# Reshaping a helical minibinder against a DUF3293 protein

The starting design is a 78-residue helical minibinder directed at a DUF3293 domain-containing protein from Gammaproteobacteria. All structures and outcomes here are computed predictions, not measurements.

Target sequence: MAYSHDTDTPLAHAFAATIYRITMNPAVDLYVDHPGPATIIEWCRRVADVPGGWIITADNPGASAHSAIDNRSRGAALDAELASAGIPGLATRHIDPAGRWPDEYGQLIATGDTAFVQALAARFGQAAIVSVAPDQCRLVWLD

Starting binder sequence: SEERRERREQKYRASQLNADLLRDIRDAIDGGIDEEYAERLEDIADRLDDYAREGFDGPFSELEEIKDDLIEVLEEID

Here is the predicted structure of the unmutated complex.
């Protein structure tokens, strides 16, 4: 399916409503179209000397539900790719507050290599990823 | 530094083994097995997820123990 950057689709609305919960102590919630949380921005600077990061997942490629064990296996493969690249990450939980979509799991990662991240997410069949920046977190469509 | 490179290499090896074991579990479950074995494999998958959640910083011997437990379950299925 060829995605457009139409902000009025059901998929775009689902992404805009999603709570991205980053595993920190205490946990930090992040939202598309809101500023990146200060603690997350500072973490990215501390661990990788970059001004921001990305939220990426391997779950449910093509925005199509997959079994829990398949998603766990896909997540492990993504984690291995990130480890191979030396990219630091924090686990994330992606929550639909309406309860219409099951939780997804992913990583908040600290890297300035935009092309690498977008290619990686596309290899895992993802429709979009989230860029995390101090001024605003943005949905980035991958095809 | 040498310590930083060694840590990255250890994480890479651990993450690869973790992914390989979880893929083996997925393949076994997808191949159709008794619920008793599926439950045991999912418990092993939980241990792999926990190891990954800690950033692959645990001892490599922990993954080797998980691998041995996985092999034992798979041999019982045969």
């Amino acid at each position: 399916m060829a995605y457009s950057h139409d902000t009025d689709t059901p998929l775009a609305h689902a992404f805009a409503a999603t709570i991205y919960r980053i595993t920190m102590n205490p946990a930090v919630d992040l939202y598309v179209d809101h500023p990146g949380p200060a603690t997350i921005i500072e973490w990215c600077r501390r661990v990788a000397d970059v001004p921001g990061g990305w939220i990426i997942t391997a779950d449910n490629p093509g925005a199509s539900a997959h079994s829990a064990i398949d998603n766990r296996s896909r997540g492990a493969a993504l984690d291995a790719e990130l480890a191979s690249a030396g990219i630091p990450g924090l686990a994330t939980r992606h929550i639909d507050p309406a309860g219409r979509w099951p939780d997804e799991y992913g990583q908040l990662i600290a890297t300035g290599d935009t092309a690498f991240v977008q290619a990686l997410a596309a290899r895992f069949g993802q429709a979009a990823i989230v860029s995390v920046a101090p001024d605003q977190c943005r949905l980035v469509w991958l095809d | 530094s040498e310590e930083r490179r060694e840590r990255r290499e250890q994480k890479y090896r651990a993450s690869q083994l973790n992914a390989d074991l979880l893929r083996d579990i997925r393949d076994a479950i997808d191949g159709g097995i008794d619920e008793e074995y599926a439950e045991r494999l999912e418990d092993i998958a939980d241990r792999l997820d926990d190891y990954a959640r800690e950033g692959f910083d645990g001892p490599f011997s922990e993954l080797e123990e998980i691998k041995d437990d996985l092999i034992e379950v798979l041999e019982e299925i045969d």

The binder lays its first helix along a helix of the target. Binder residues Y12, S15 and A19 rest on the target's S84, A80 and A76, respectively. Farther along, L22 meets the target's R72 and S73, I25 covers its I69, and R26 lies against its I69 and S73 while forming a salt bridge with its D70. From the binder's second helix, D46 and D49 pair with the target's R72, and F56, in a binder loop, leans on the target's D79.

Each candidate below makes one or more swaps in the best design so far and is compared with that design.

## Candidate 1

There is reason to expect that R4V, N18W and L22Q, all in the first helix, make binding much weaker. R4 has no stable contact, N18 only grazes the target's A76, and L22 lies against the target's R72 and S73. After the swaps, no reliable binding arrangement emerges. A bulky tryptophan or a polar glutamine could disturb the close fit of the helices, but their effects cannot be separated here.

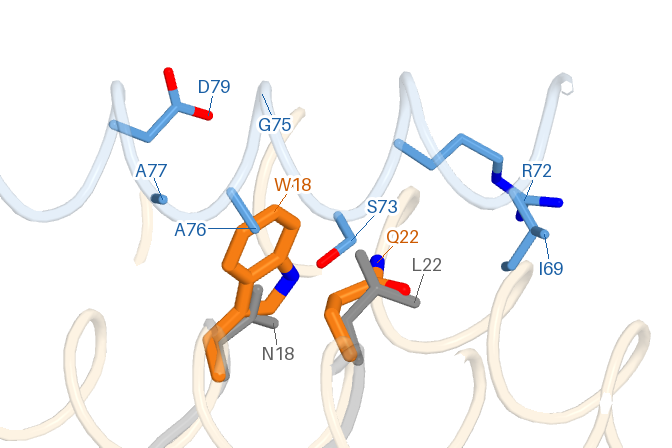
L22Q and N18W overlaid on the earlier pose near the target's R72, S73 and A76, with old side chains gray, new ones orange and target residues blue. These views use one predicted model apiece and draw its polar contacts as dashes; some don't hold up in repeat predictions, and the text doesn't count them.

## Candidate 2

With D30N in the first helix and R53Q in the second, the binder is predicted to bind more avidly. D30 only brushes the target's I69, whereas N30 forms a hydrogen bond to the target's D70. An amide plausibly suits that acidic neighbor better than another carboxylate does. Binder R26 loses its salt bridge to D70, and position 53 has no lasting contact before or after. Neither swap is tested alone, and both are carried forward.

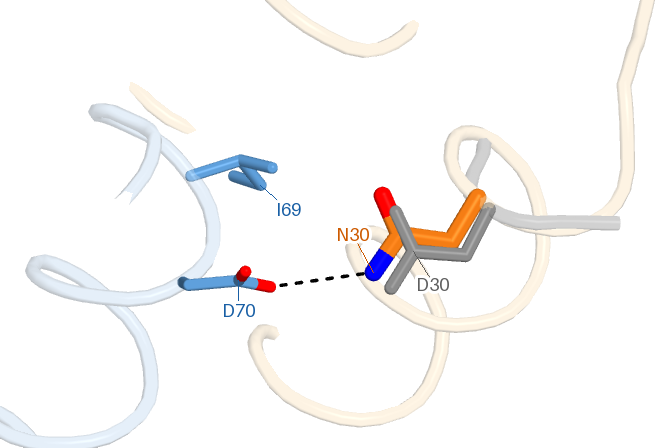
D30N beside the target's I69 and D70.

## Candidate 3

For S15Y, A19Q and R26E in the first helix, the prediction is much worse binding. S15 and A19 sit on the target's A80 and A76, and R26 spans its I69, D70 and S73. The candidate cannot be placed with confidence. Larger side chains may crowd the two target alanines, and glutamate may repel the target's D70.

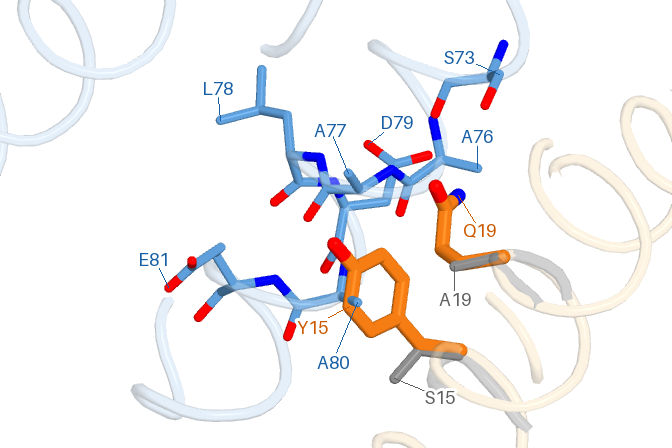
A19Q and S15Y overlaid on the earlier pose near the target's A76 and A80.

## Candidate 4

Y12F in the first helix, with E42Y and D46S in the second, is expected to weaken binding greatly. Y12 rests on the target's S84, while E42 and D46 both form salt bridges with its R72 in the best design so far. No dependable complex is found afterward. Removing two acidic partners of that arginine is a plausible cause, though the lost tyrosine hydroxyl may also matter.

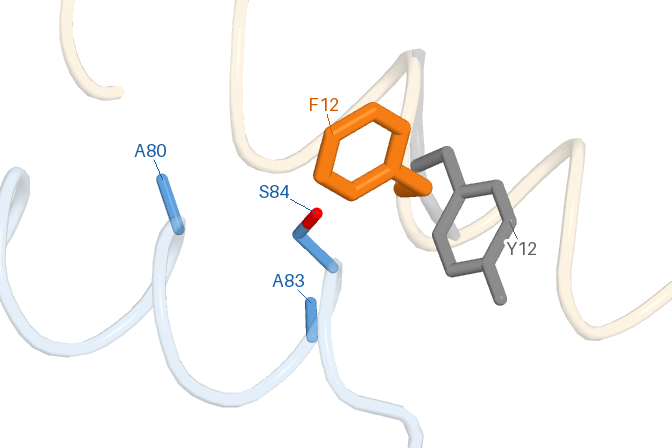
Y12F overlaid on the earlier pose near the target's A80, A83 and S84.

## Candidate 5

With Y12K alone, in the first helix, the modelled binder holds the target far more avidly. Lysine lies against the target's S84 just as tyrosine does, and binder E42 loses its salt bridge to the target's R72. These contacts do not explain the gain, although a flexible, charged side chain may suit this end of the interface better than an aromatic ring. Y12K is kept.

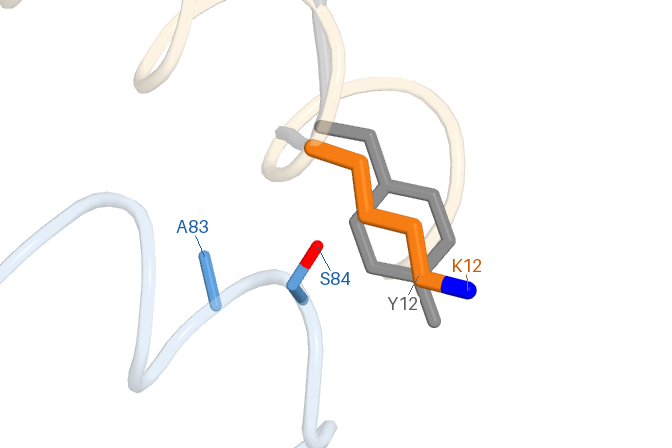
Y12K beside the target's A83 and S84.

## Candidate 6

Taken together, S15A and R23I in the first helix and D57E in a loop are about neutral in the prediction. Alanine keeps serine's contact with the target's A80, binder position 23 still just skims the target's S73, and position 57 has no regular partner with either acid. The interface changes little, and the swaps are not retained.

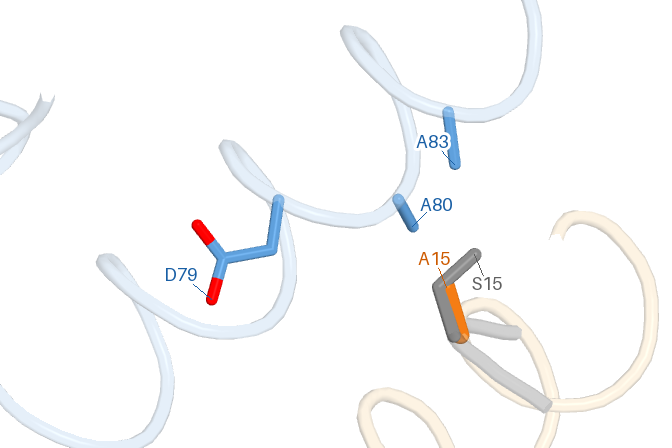
S15A beside the target's D79, A80 and A83.

## Candidate 7

There is reason to expect that R23K in the first helix and A52G in the second make binding much weaker. Lysine grazes the target's S73 as arginine does, but glycine loses alanine's light touch on the target's D79, and the binder shifts. Such marginal contacts hardly account for the drop. Glycine may loosen the second helix, since its flexible backbone makes helix formation more costly.

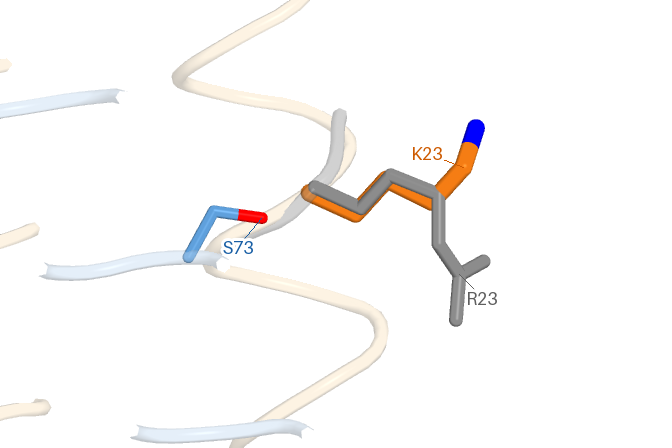
R23K beside the target's S73.

## Candidate 8

With D49F in the second helix, the binder is predicted to bind far less avidly. D49 forms a salt bridge with the target's R72, and with phenylalanine there the binder finds no convincing position. The swap both removes a charge and adds a large ring, a change this version of the interface apparently cannot absorb.

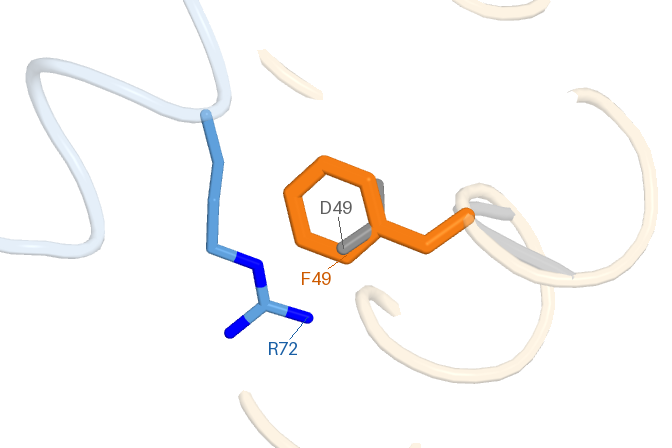
D49F overlaid on the earlier pose near the target's R72.

## Candidate 9

The computed verdict on N18D in the first helix and E42L in the second is much worse. N18 and E42 make only glancing contact with the target's A76 and R72, respectively, yet the candidate has no reliable placement. The contacts leave this unexplained. Both swaps alter charge at the edge of the interface, which could matter without close packing.

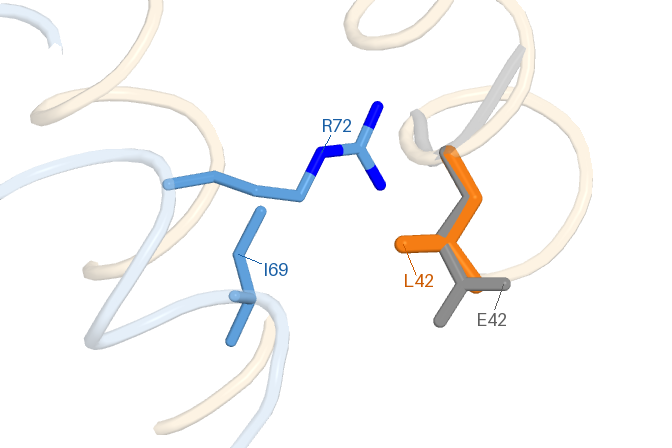
E42L overlaid on the earlier pose near the target's I69 and R72.

## Candidate 10

D49N, in the second helix, is expected to make binding much weaker. The salt bridge to the target's R72 disappears, and the binder adopts a different pose in which N49 touches and hydrogen-bonds to T23, in a target loop. Asparagine is nearly the size of aspartate, so the charge probably helps hold this design in place. A new hydrogen bond need not mean a better interface.

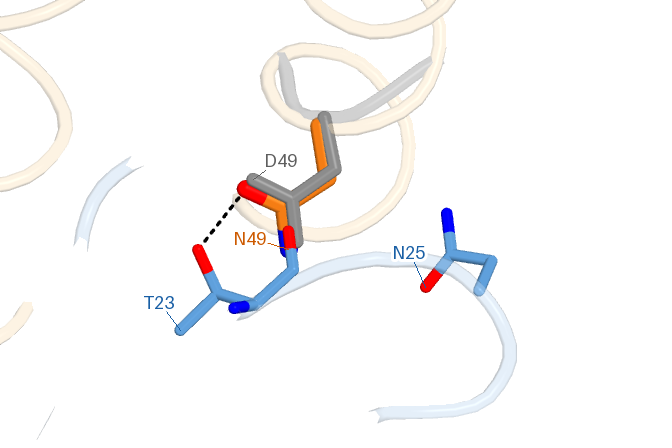
D49N near the target's T23 and N25, with the old binder overlaid on the new pose.

## Candidate 11

With R23D and R26H in the first helix, predicted binding is far less avid. R23 scarcely reaches the target's S73, but R26 stretches across its I69, D70 and S73. The candidate yields no trustworthy arrangement. Histidine may be too short to cover that patch, and trading two arginines for these residues makes the surface near the target's D70 more negative.

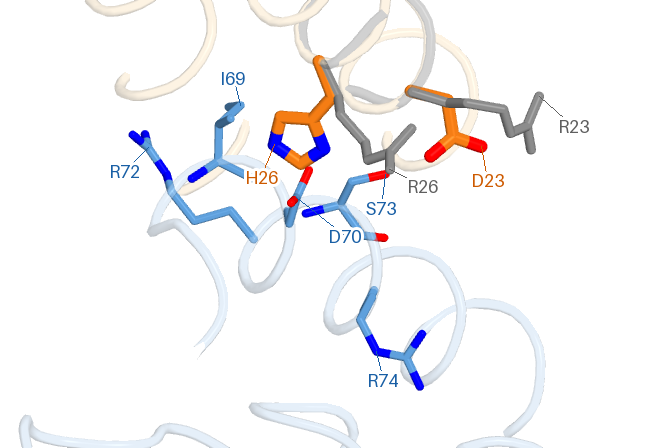
R26H and R23D overlaid on the earlier pose near the target's I69, D70 and S73.

## Candidate 12

In a word, the prediction for S15A alone, in the first helix, is better. Both serine and alanine sit on the target's A80. Alanine probably suits that small nonpolar surface because it has no hydroxyl to bury, and it also favors a helix. The neutral result of candidate 6 suggests that its other swaps masked this benefit. S15A is carried forward.

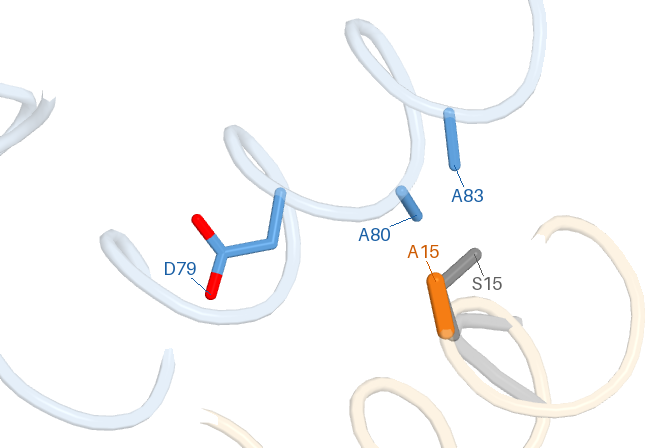
S15A beside the target's D79, A80 and A83.

## Candidate 13

There is reason to expect that Q10H and L22Q in the first helix, with D57T in a loop, weaken binding sharply. Neither Q10 nor D57 has a stable contact, while L22 now rests on the target's A76. The candidate cannot be positioned reliably. Suspicion falls on L22Q as the only swap at the interface, though this combination does not isolate it.

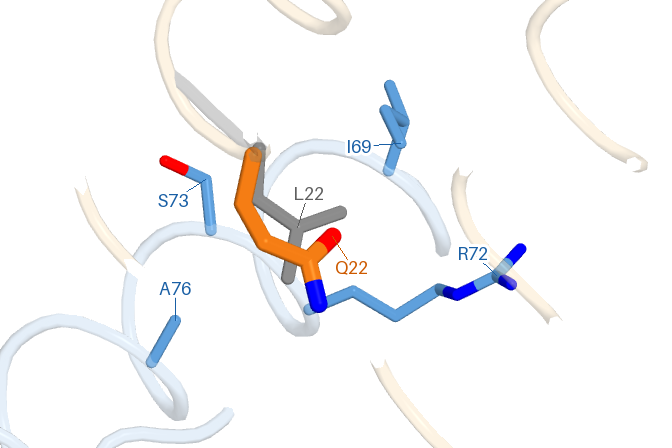
L22Q overlaid on the earlier pose near the target's R72, S73 and A76.

## Candidate 14

With D49F in the second helix, now on a background containing A15, the binder is expected to bind much less avidly. The salt bridge to the target's R72 is again removed, and no credible complex remains. The gain at position 15 evidently does not make this swap tolerable.

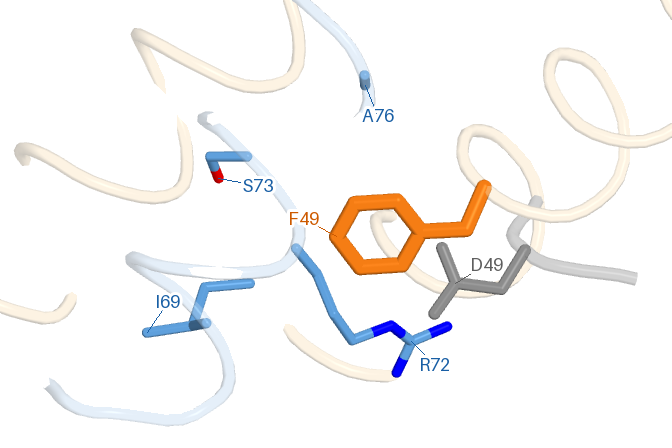
D49F near the target's I69, R72, S73 and A76.

## Candidate 15

For L22Q alone, in the first helix, the computed outcome is far worse. Leucine covers the methyl group of the target's A76, and with glutamine the binder has no well-defined placement. In these surroundings, a polar amide seems a poor substitute for that nonpolar contact.

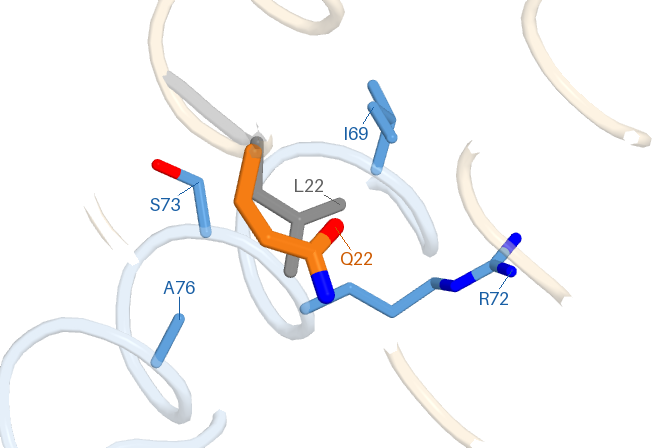
L22Q overlaid on the earlier pose near the target's I69, R72, S73 and A76.

## Candidate 16

L22Q with its first-helix neighbor R23L is predicted to make binding much weaker. L22 lies on the target's A76 and R23 brushes its S73, but the candidate again lacks a dependable pose. A leucine one position along points in another direction around the helix, which may be why it cannot replace the one removed.

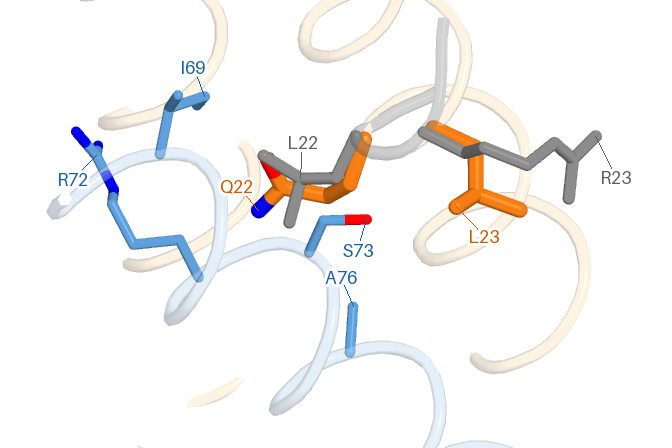
R23L and L22Q overlaid on the earlier pose near the target's S73 and A76.

## Candidate 17

With L22Q in the first helix, D49F in the second and E65D in the third, the binder is predicted to bind more avidly. Q22 keeps leucine's contact with the target's A76 and also reaches its S73. F49 trades the salt bridge for packing against the target's R72 and Y105, a strand residue. Binder A45 loses a backbone hydrogen bond to R72, and position 65 has no consistent contact before or after.

L22Q and D49F are each strongly unfavorable alone on this same background, so the swaps appear to depend on one another. Perhaps the ring, which can lie against arginine and tyrosine, supplies nonpolar packing while the flexible glutamine accommodates it. A role for E65D cannot be excluded. All three are kept.

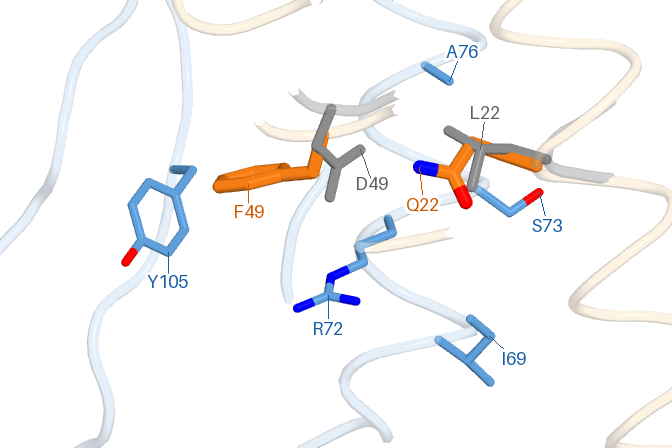
L22Q and D49F beside the target's R72, S73, A76 and Y105.

## What the predictions favor against this target

Candidate 17 is the best design overall. It carries Y12K, S15A, L22Q, D30N, D49F, R53Q and E65D, has a confidently modelled interface, and is predicted to bind far better than the start.

Final binder sequence: SEERRERREQKKRAAQLNADLQRDIRDAINGGIDEEYAERLEDIADRLFDYAQEGFDGPFSELEDIKDDLIEVLEEID

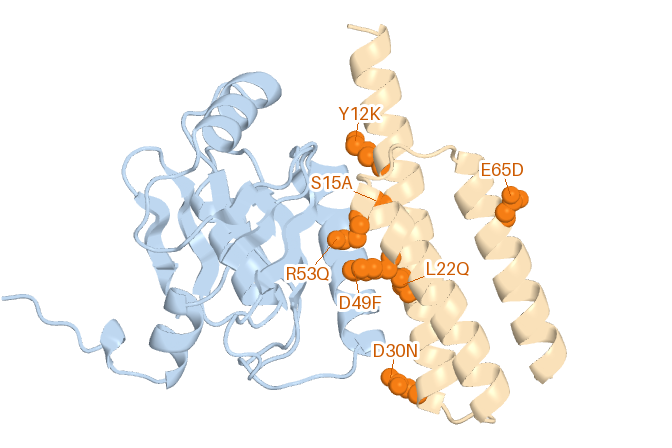
The whole final complex, with the target pale blue, the binder pale orange and side chains that differ from the start as orange spheres.

The predictions favor a binder helix fitted closely along the target helix from I69 to S84. Lysine is preferred to tyrosine at binder position 12, opposite the target's S84, and small alanines at 15 and 19 suit the target's A80 and A76. At the other end, binder I25 and I29 cover the target's I69, the long R26 spans its I69, D70 and S73, and N30 offers its D70 a hydrogen bond. Binder D46 supplies an acid for the target's R72, while F56 rests on its D79.

Binder positions 22 and 49 are best chosen together. Leucine with aspartate is favorable, and glutamine with phenylalanine, accompanied by E65D, is predicted to be better still. The predictions argue against making either swap alone, or placing asparagine at 49 alongside L22. More tentatively, since these swaps come only in groups, they disfavor bulky residues facing the target's alanines, replacing R26, stripping the acids around the target's R72, and putting glycine in the second helix.